Fitting an antibody to a stress responsive A/B barrel domain protein

The surface our antibody covers is a patch of helices and loops, where acidic side chains flank a small nonpolar area. It belongs to a stress responsive A/B barrel domain protein.

Here is the target: MAVEHIVWVKFNDGVSEEKKAELVDGLKGLESKVPGIERFTIGKNFTDRAKGFGLGFVVTLESKEALKVYAEHPEHVKVAVELKANAELMAMDYEF

And here is the starting antibody Fv: VH: QVQLVQSGAEVKKPGSSVKVSCKASGGTFSRLVVSWVRQAPGQGLEWMGGIIPRFGTTNYAQKFQGRVTITADESTSTAYMELSSLRSEDTAVYYCARGGERSRAFTMAVWGQGTTVTVSS VL: QSVLTQPPSVSEAPRQRVTISCSGSSSNTGLNLVNWYQQLPGKAPKLLIYYDSRRPSGVSDRFSGSKSGTSASLAISGLQSEDEADYYCAALRVINNTQVFGGGTQLTVL

Predicted complex (target, then binder):
Amino acid sequence: MAVEHIVWVKFNDGVSEEKKAELVDGLKGLESKVPGIERFTIGKNFTDRAKGFGLGFVVTLESKEALKVYAEHPEHVKVAVELKANAELMAMDYEF
Amino acid sequence: QVQLVQSGAEVKKPGSSVKVSCKASGGTFSRLVVSWVRQAPGQGLEWMGGIIPRFGTTNYAQKFQGRVTITADESTSTAYMELSSLRSEDTAVYYCARGGERSRAFTMAVWGQGTTVTVSS
Amino acid sequence: QSVLTQPPSVSEAPRQRVTISCSGSSSNTGLNLVNWYQQLPGKAPKLLIYYDSRRPSGVSDRFSGSKSGTSASLAISGLQSEDEADYYCAALRVINNTQVFGGGTQLTVL
Repeated sequence: MAVEHIVWVKFNDGVSEEKKAELVDGLKGLESKVPGIERFTIGKNFTDRAKGFGLGFVVTLESKEALKVYAEHPEHVKVAVELKANAELMAMDYEF
Repeated sequence: QVQLVQSGAEVKKPGSSVKVSCKASGGTFSRLVVSWVRQAPGQGLEWMGGIIPRFGTTNYAQKFQGRVTITADESTSTAYMELSSLRSEDTAVYYCARGGERSRAFTMAVWGQGTTVTVSS
Repeated sequence: QSVLTQPPSVSEAPRQRVTISCSGSSSNTGLNLVNWYQQLPGKAPKLLIYYDSRRPSGVSDRFSGSKSGTSASLAISGLQSEDEADYYCAALRVINNTQVFGGGTQLTVL
């Protein structure tokens, strides 16, 4: 079964637009670097129901095993460390 | 049904290069990892490297780093493996293999028929 | 280049059960997503088990895989003469997205 890995991002106060753009570019770069990604989307929230979370991304992975590899992948870890230092995250994973 | 058809047998001299093709028919090509594996006579399987055709992203076993080049052409659904600076120890059957429908990135679910490469003076 | 250790050969009588082990030398970091391949004489390898224990469609339920710690096992029950083959484990090296095969195990059904 494939997996949707869904992440909501709320950047900390004071994070520059330049830093936000760097982080978004780092996330986009994962699609070509991490095997097992079937689809990647990322975008700014445009409604008022996200409780202050302004950015979302969805990674479609081939399996739960691919999700584990993604989570531990060195390229993902590099981006994830920087993202967590600059933002509050929520994540949800489901099979389909 | 997915099939992988490889190019024919080759006889090469030491110091030359060989390029083996692997054409996929049926199924998805772009985001599946295509791997190359060789097997010397009487020996076990040896993973050489792999590619994600959509992005051209490659990873090589350390033993072959610097001698192997793996490429892919999405328009023809064909992957290629080139091994340079051939030695007699490179005499082997070379296989291409591809991930499966539910195991795209980390398995070798579909195999080509193999290509015999003989390196002799 | 192989860091996965398999016994070179195993044998067992028809209709019995055999197990083939696969051990990583880089213990907790080297044995990820273990796959098992069967190679009949003169043939290309065939995927039997993937991601430690999953079975592709078309593979008999006589074949099963398991993993515990740094060791993985392929079990074959109800042995038949057509099971005589070489069997290879393979694992993913996450750090650099490479794979490694074990040395292979020759199964004889006596």

Every structure and every effect on binding we discuss is computed by a predictive model, not measured. Numbering runs sequentially along each chain, and binder residues are labelled heavy or light.

At the start, heavy F106 lies against target P35, A66 and V69, and heavy F55 against target E31 and S32. Heavy R31 forms a salt bridge with target E31, while light L33, Y51 and R54 gather around target E65. We compare each variant with the incumbent, the best design so far.

Our summary for heavy S103A: a neutral change in predicted binding. Serine and alanine both just graze target E62 from the third heavy loop, so the hydroxyl seems to offer little. Heavy R31 loses contact with target E38 at no evident cost. We keep the serine.

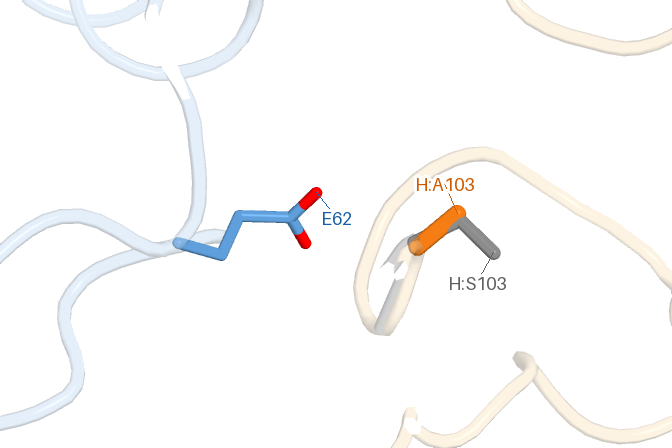
Heavy S103A beside target E62, with the old side chain gray, the new one orange and the target blue. Dashes in these pictures mark polar contacts in a single prediction; a bond that most other predictions lack is treated as absent in the text.

The short version for light L33G: likely far worse binding. The leucine, in the first light loop, rests against target E65, and with glycine the model cannot place the binder reliably. Lost packing and a floppier loop are both plausible causes.

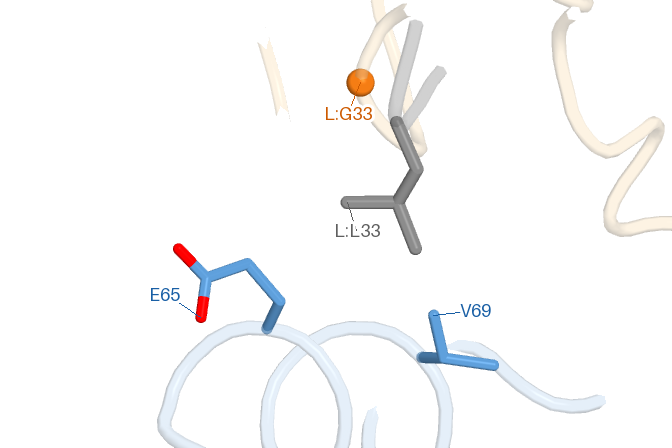
Light L33G, overlaid on the earlier pose, with target E65 and V69.

With heavy F55N in place, the binder is predicted to underperform the incumbent. The phenylalanine, in the second heavy loop, covers target E31 and S32. A small polar amide probably cannot replace that broad face, though the variant's pose is too uncertain to tell.

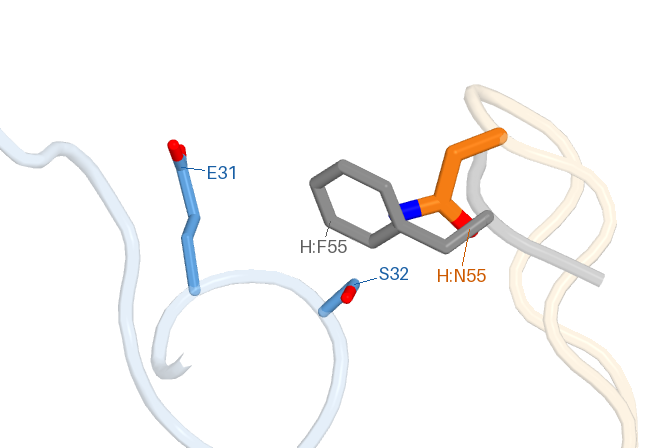
Heavy F55N with target E31 and S32.

Following light L33P and light N97S, the binder is expected to bind far more weakly. The leucine touches target E65, while the asparagine, in the third light loop, touches target P35 and hydrogen bonds to target H73. No dependable pose emerges for their replacements. Proline may distort its loop, but we cannot separate the swaps.

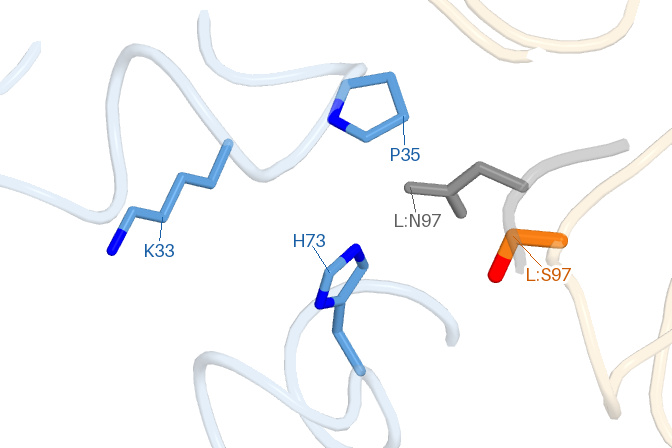
Light N97S, overlaid on the earlier pose, with target K33, P35 and H73.

Now the binder is altered by heavy R102W and light N97L, and its modelled grip loosens. The arginine only brushes target M1 and E62, and leucine cannot make the asparagine's hydrogen bond to target H73. Losing that bond, or a positive charge near an acidic surface, could matter, but the new contacts are unresolved.

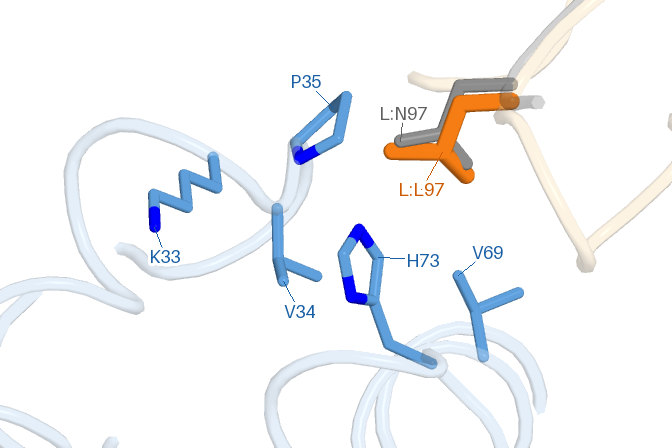
Light N97L with target K33, V34, P35, V69 and H73.

With light Q99W, affinity will probably increase. Neither residue at this third light loop position holds a steady contact with the target, so the effect looks indirect. Heavy S103 gains a hydrogen bond to the backbone of target E62, and heavy S103 and A105 both settle against that residue. Meanwhile heavy A105 leaves target P35, and heavy R31 leaves target E38. Perhaps the bulky ring adjusts how the loops sit. This variant becomes the incumbent.

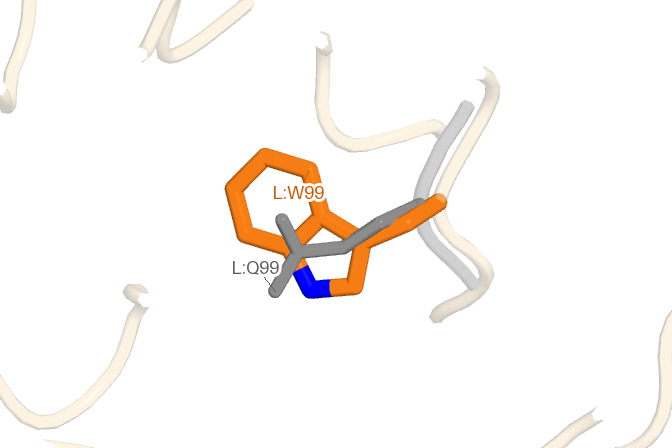
Light Q99W, with no target residue near enough to draw.

Our summary for heavy T57S with light L92N: a large predicted setback. The threonine hydrogen bonds to the backbone of target S32, and the leucine meets target V69. The variant has no trustworthy pose. Serine retains a hydroxyl, whereas asparagine puts a polar group beside a valine, so we might suspect the light swap, though neither is tested alone.

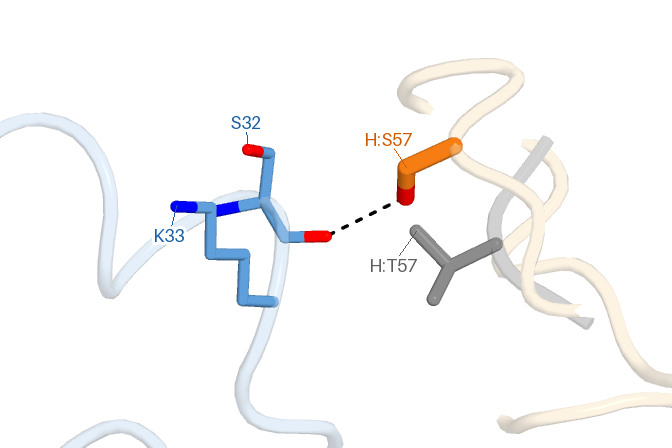
Heavy T57S with target S32 and K33.

The short version for light N32F with light N97S: likely better binding. Light N32 has no steady partner, but phenylalanine reaches from the first light loop to target K68 and V69, whose hydrocarbon portions suit a ring. Light 97 trades contact with target P35 for a hydrogen bond to target H73, and light L92 eases off target V69. The credit belongs to the pair, and we carry both forward.

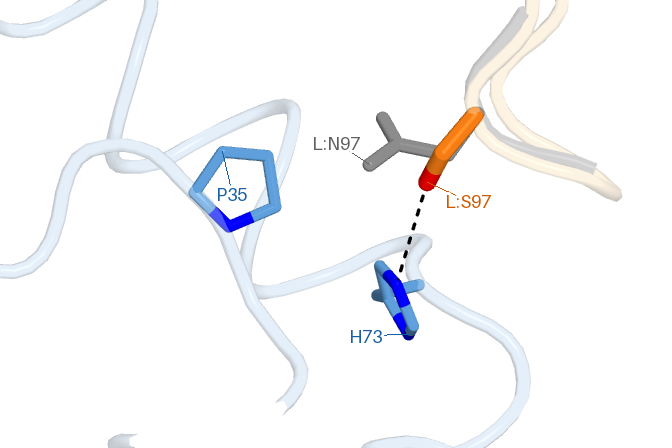
Light N97S with target P35 and H73.

With heavy S103A in this new background, the binder is predicted to match the incumbent. Alanine gives up the hydrogen bond to the backbone of target E62 but still sits against that residue, suggesting the bond is dispensable. Again the serine stays.

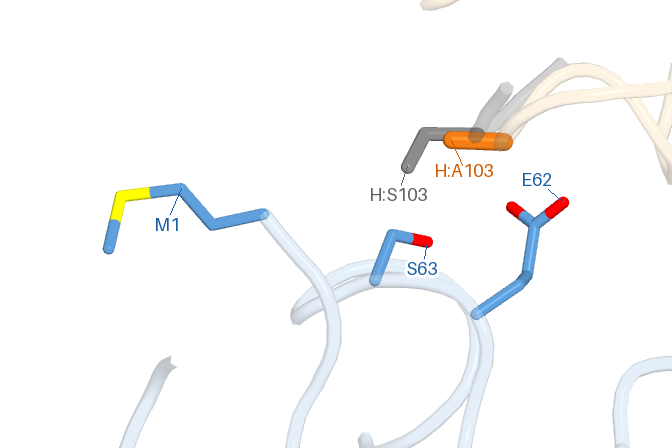
Heavy S103A with target M1, E62 and S63.

Following light Y51D, computed binding is far weaker. The tyrosine, in the second light loop, hydrogen bonds to target E62 and leans on target E65. Aspartate makes no lasting contact, and the binder adopts a different pose. It is much shorter, and the two glutamates may also repel it.

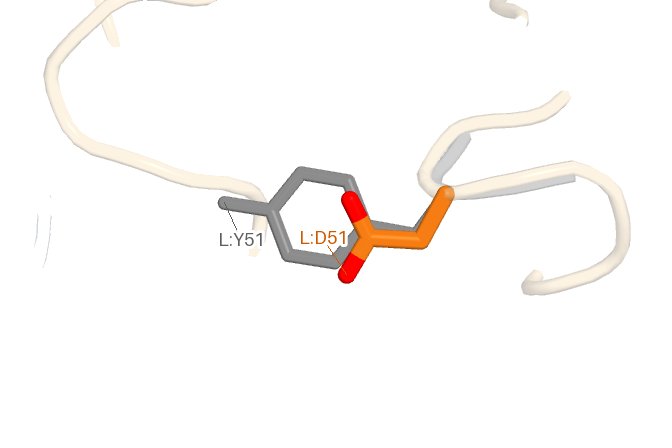
Light Y51D, with the old binder overlaid on the new pose and no target residue near enough to draw.

Next the binder is altered by heavy F55M, and its predicted grip loosens sharply. Methionine keeps the contact with target S32 but loses target E31. Heavy R31 also loses its salt bridge to target E31 and its hydrogen bond to the backbone of target I37, and light I95 parts from target P74. Together with the asparagine result, this suggests that the flat ring matters beyond being nonpolar.

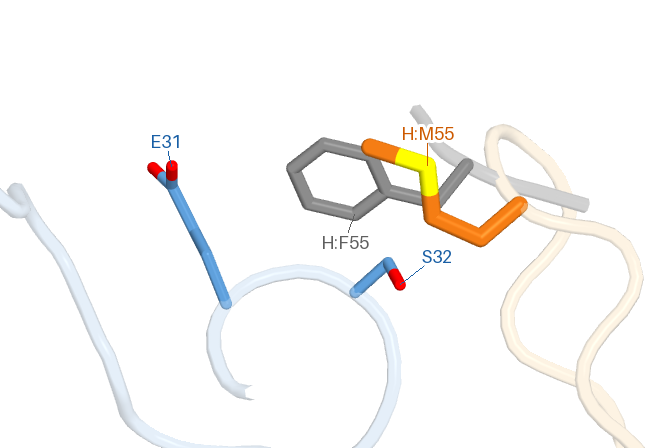
Heavy F55M with target E31 and S32.

With light Y51F, affinity will probably fall steeply. The ring that meets target E65 remains, but the hydroxyl that bonds to target E62 is gone, and the model finds no convincing placement. Both replacements here remove that hydrogen bond donor, which points to its importance.

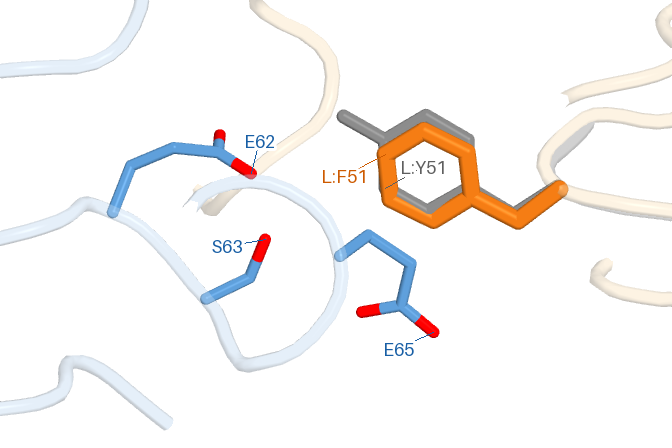
Light Y51F, overlaid on the earlier pose, with target E62, S63 and E65.

Our summary for heavy F55N with heavy F106R: a major setback in the prediction. Heavy F55 covers target E31 and S32, and heavy F106, in the third heavy loop, spans target P35, G36, E62, A66 and V69. We cannot say where the replacements sit. Burying a charge on that mostly nonpolar area is probably costly, but heavy F55N is already unfavorable alone.

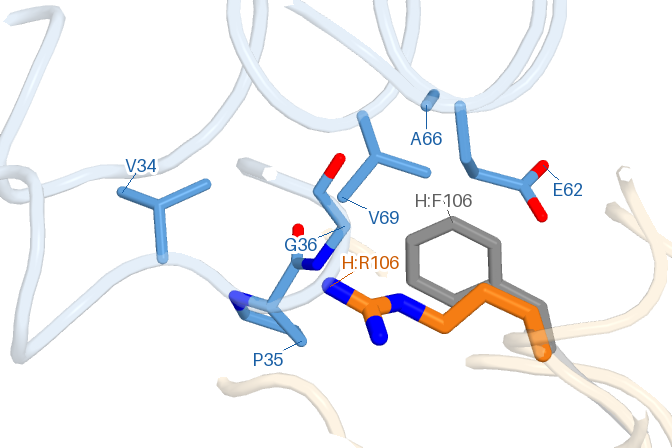
Heavy F106R, overlaid on the earlier pose, with target V34, P35, G36, E62, A66 and V69.

The short version for light L92F: likely far better binding. By now this third light loop leucine only skims target V69, and the larger phenylalanine presses against it. Light V94 also gains contact with that valine, and heavy S103 adds a hydrogen bond to the backbone of target M1. The ring appears to fill spare room at the nonpolar area. This is our new incumbent.

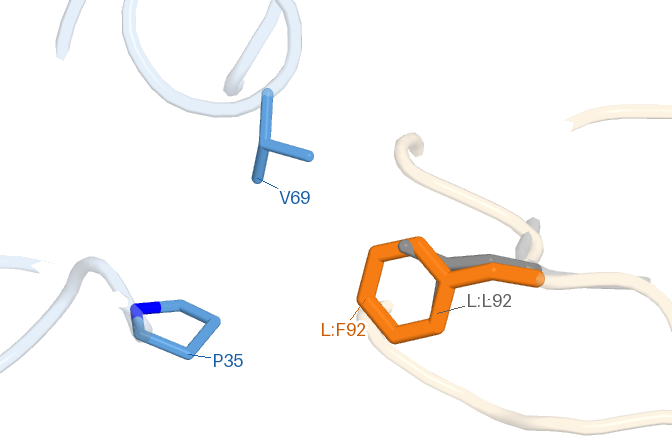
Light L92F with target P35 and V69.

With heavy S103F in place, the binder is expected to underperform the incumbent. The ring touches target M1, A2 and E62, and the residue's backbone bonds to target E62. However, the serine's hydrogen bonds to the target backbone disappear, and heavy F106 loses target E62. Since alanine is tolerated in earlier backgrounds, crowding seems a likelier cause than the missing hydroxyl.

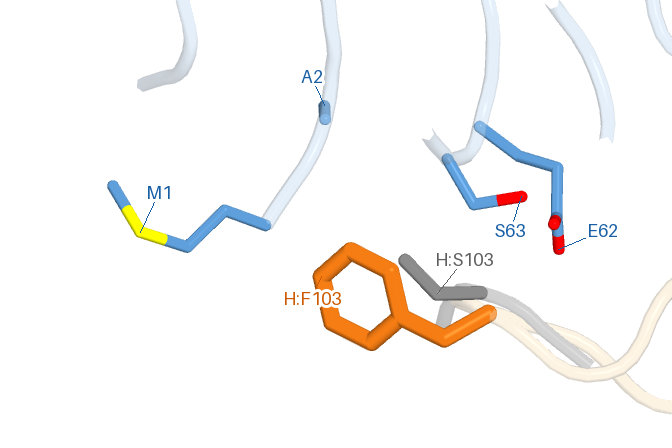
Heavy S103F with target M1, A2, E62 and S63.

Following heavy T57P and light R54K, modelled binding is far weaker. Lysine preserves the arginine's salt bridge to target E65. Proline loses the threonine's bond to the backbone of target S32 and finds no steady substitute, while heavy R31 slips off target E38. That casts suspicion on proline without clearing lysine.

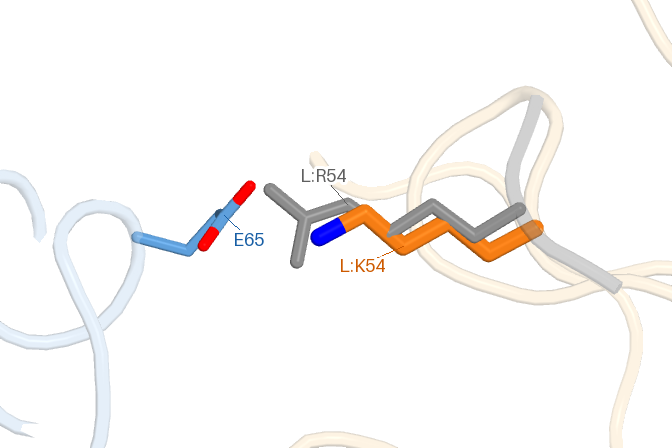
Light R54K with target E65.

The binder is altered by heavy S103Q and light L33V, and its predicted grip loosens greatly. Glutamine scarcely reaches target E62 and lacks the serine's bonds to the backbone of target M1 and E62. The shorter valine loses the leucine's contact with target E65, and heavy A105 no longer nestles against target E62. Either swap could be responsible.

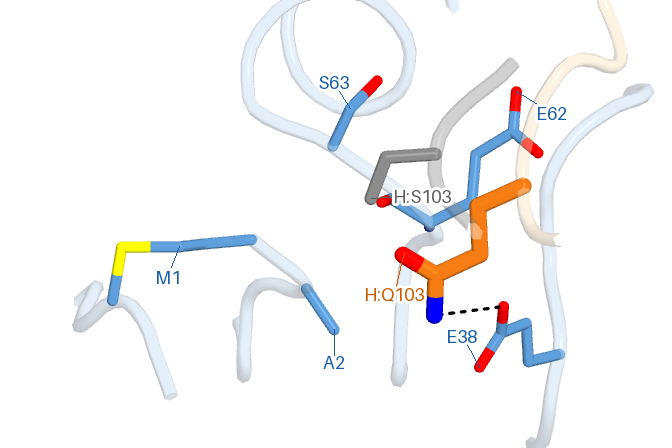
Heavy S103Q with target M1, A2, E38, E62 and S63.

The best design overall therefore carries light N32F, L92F, N97S and Q99W, with the heavy chain unchanged. It is predicted to bind far better than the start, and its interface is modelled with confidence.

Here is its sequence: VH: QVQLVQSGAEVKKPGSSVKVSCKASGGTFSRLVVSWVRQAPGQGLEWMGGIIPRFGTTNYAQKFQGRVTITADESTSTAYMELSSLRSEDTAVYYCARGGERSRAFTMAVWGQGTTVTVSS VL: QSVLTQPPSVSEAPRQRVTISCSGSSSNTGLFLVNWYQQLPGKAPKLLIYYDSRRPSGVSDRFSGSKSGTSASLAISGLQSEDEADYYCAAFRVINSTWVFGGGTQLTVL

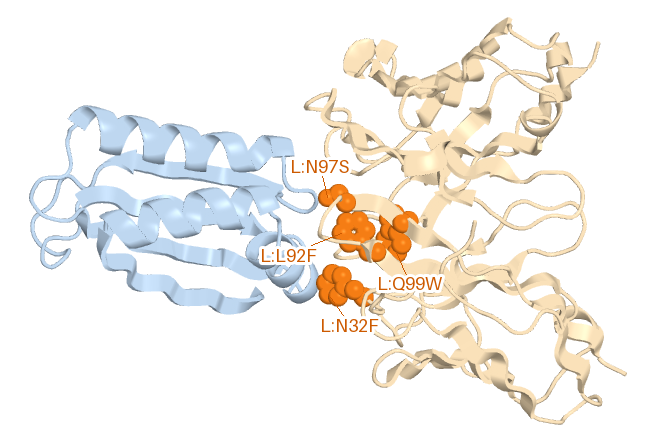
The final complex, with the target pale blue, the binder pale orange and side chains that differ from the start as orange spheres.

So what does this target want? The predictions favor aromatic rings around target V69, supplied by heavy F106, light F92 and light F32, although the last is only tested alongside light S97. They favor another ring at heavy 55, over target E31 and S32, and tryptophan at light 99, apparently as indirect support. For the target's glutamates, they favor keeping tyrosine at light 51, leucine at light 33, and the positive partners at heavy 31 and light 54, whose charges are never tested by removal. Heavy 103 does best small, and heavy T57 is worth retaining for its bond to the target backbone.

The predictions discourage removing the interface rings or the light Y51 hydroxyl, shortening light 33, and enlarging heavy 103. More tentatively, they argue against prolines at the contact positions tried, an acid facing the glutamates, and polar or charged side chains on the nonpolar area.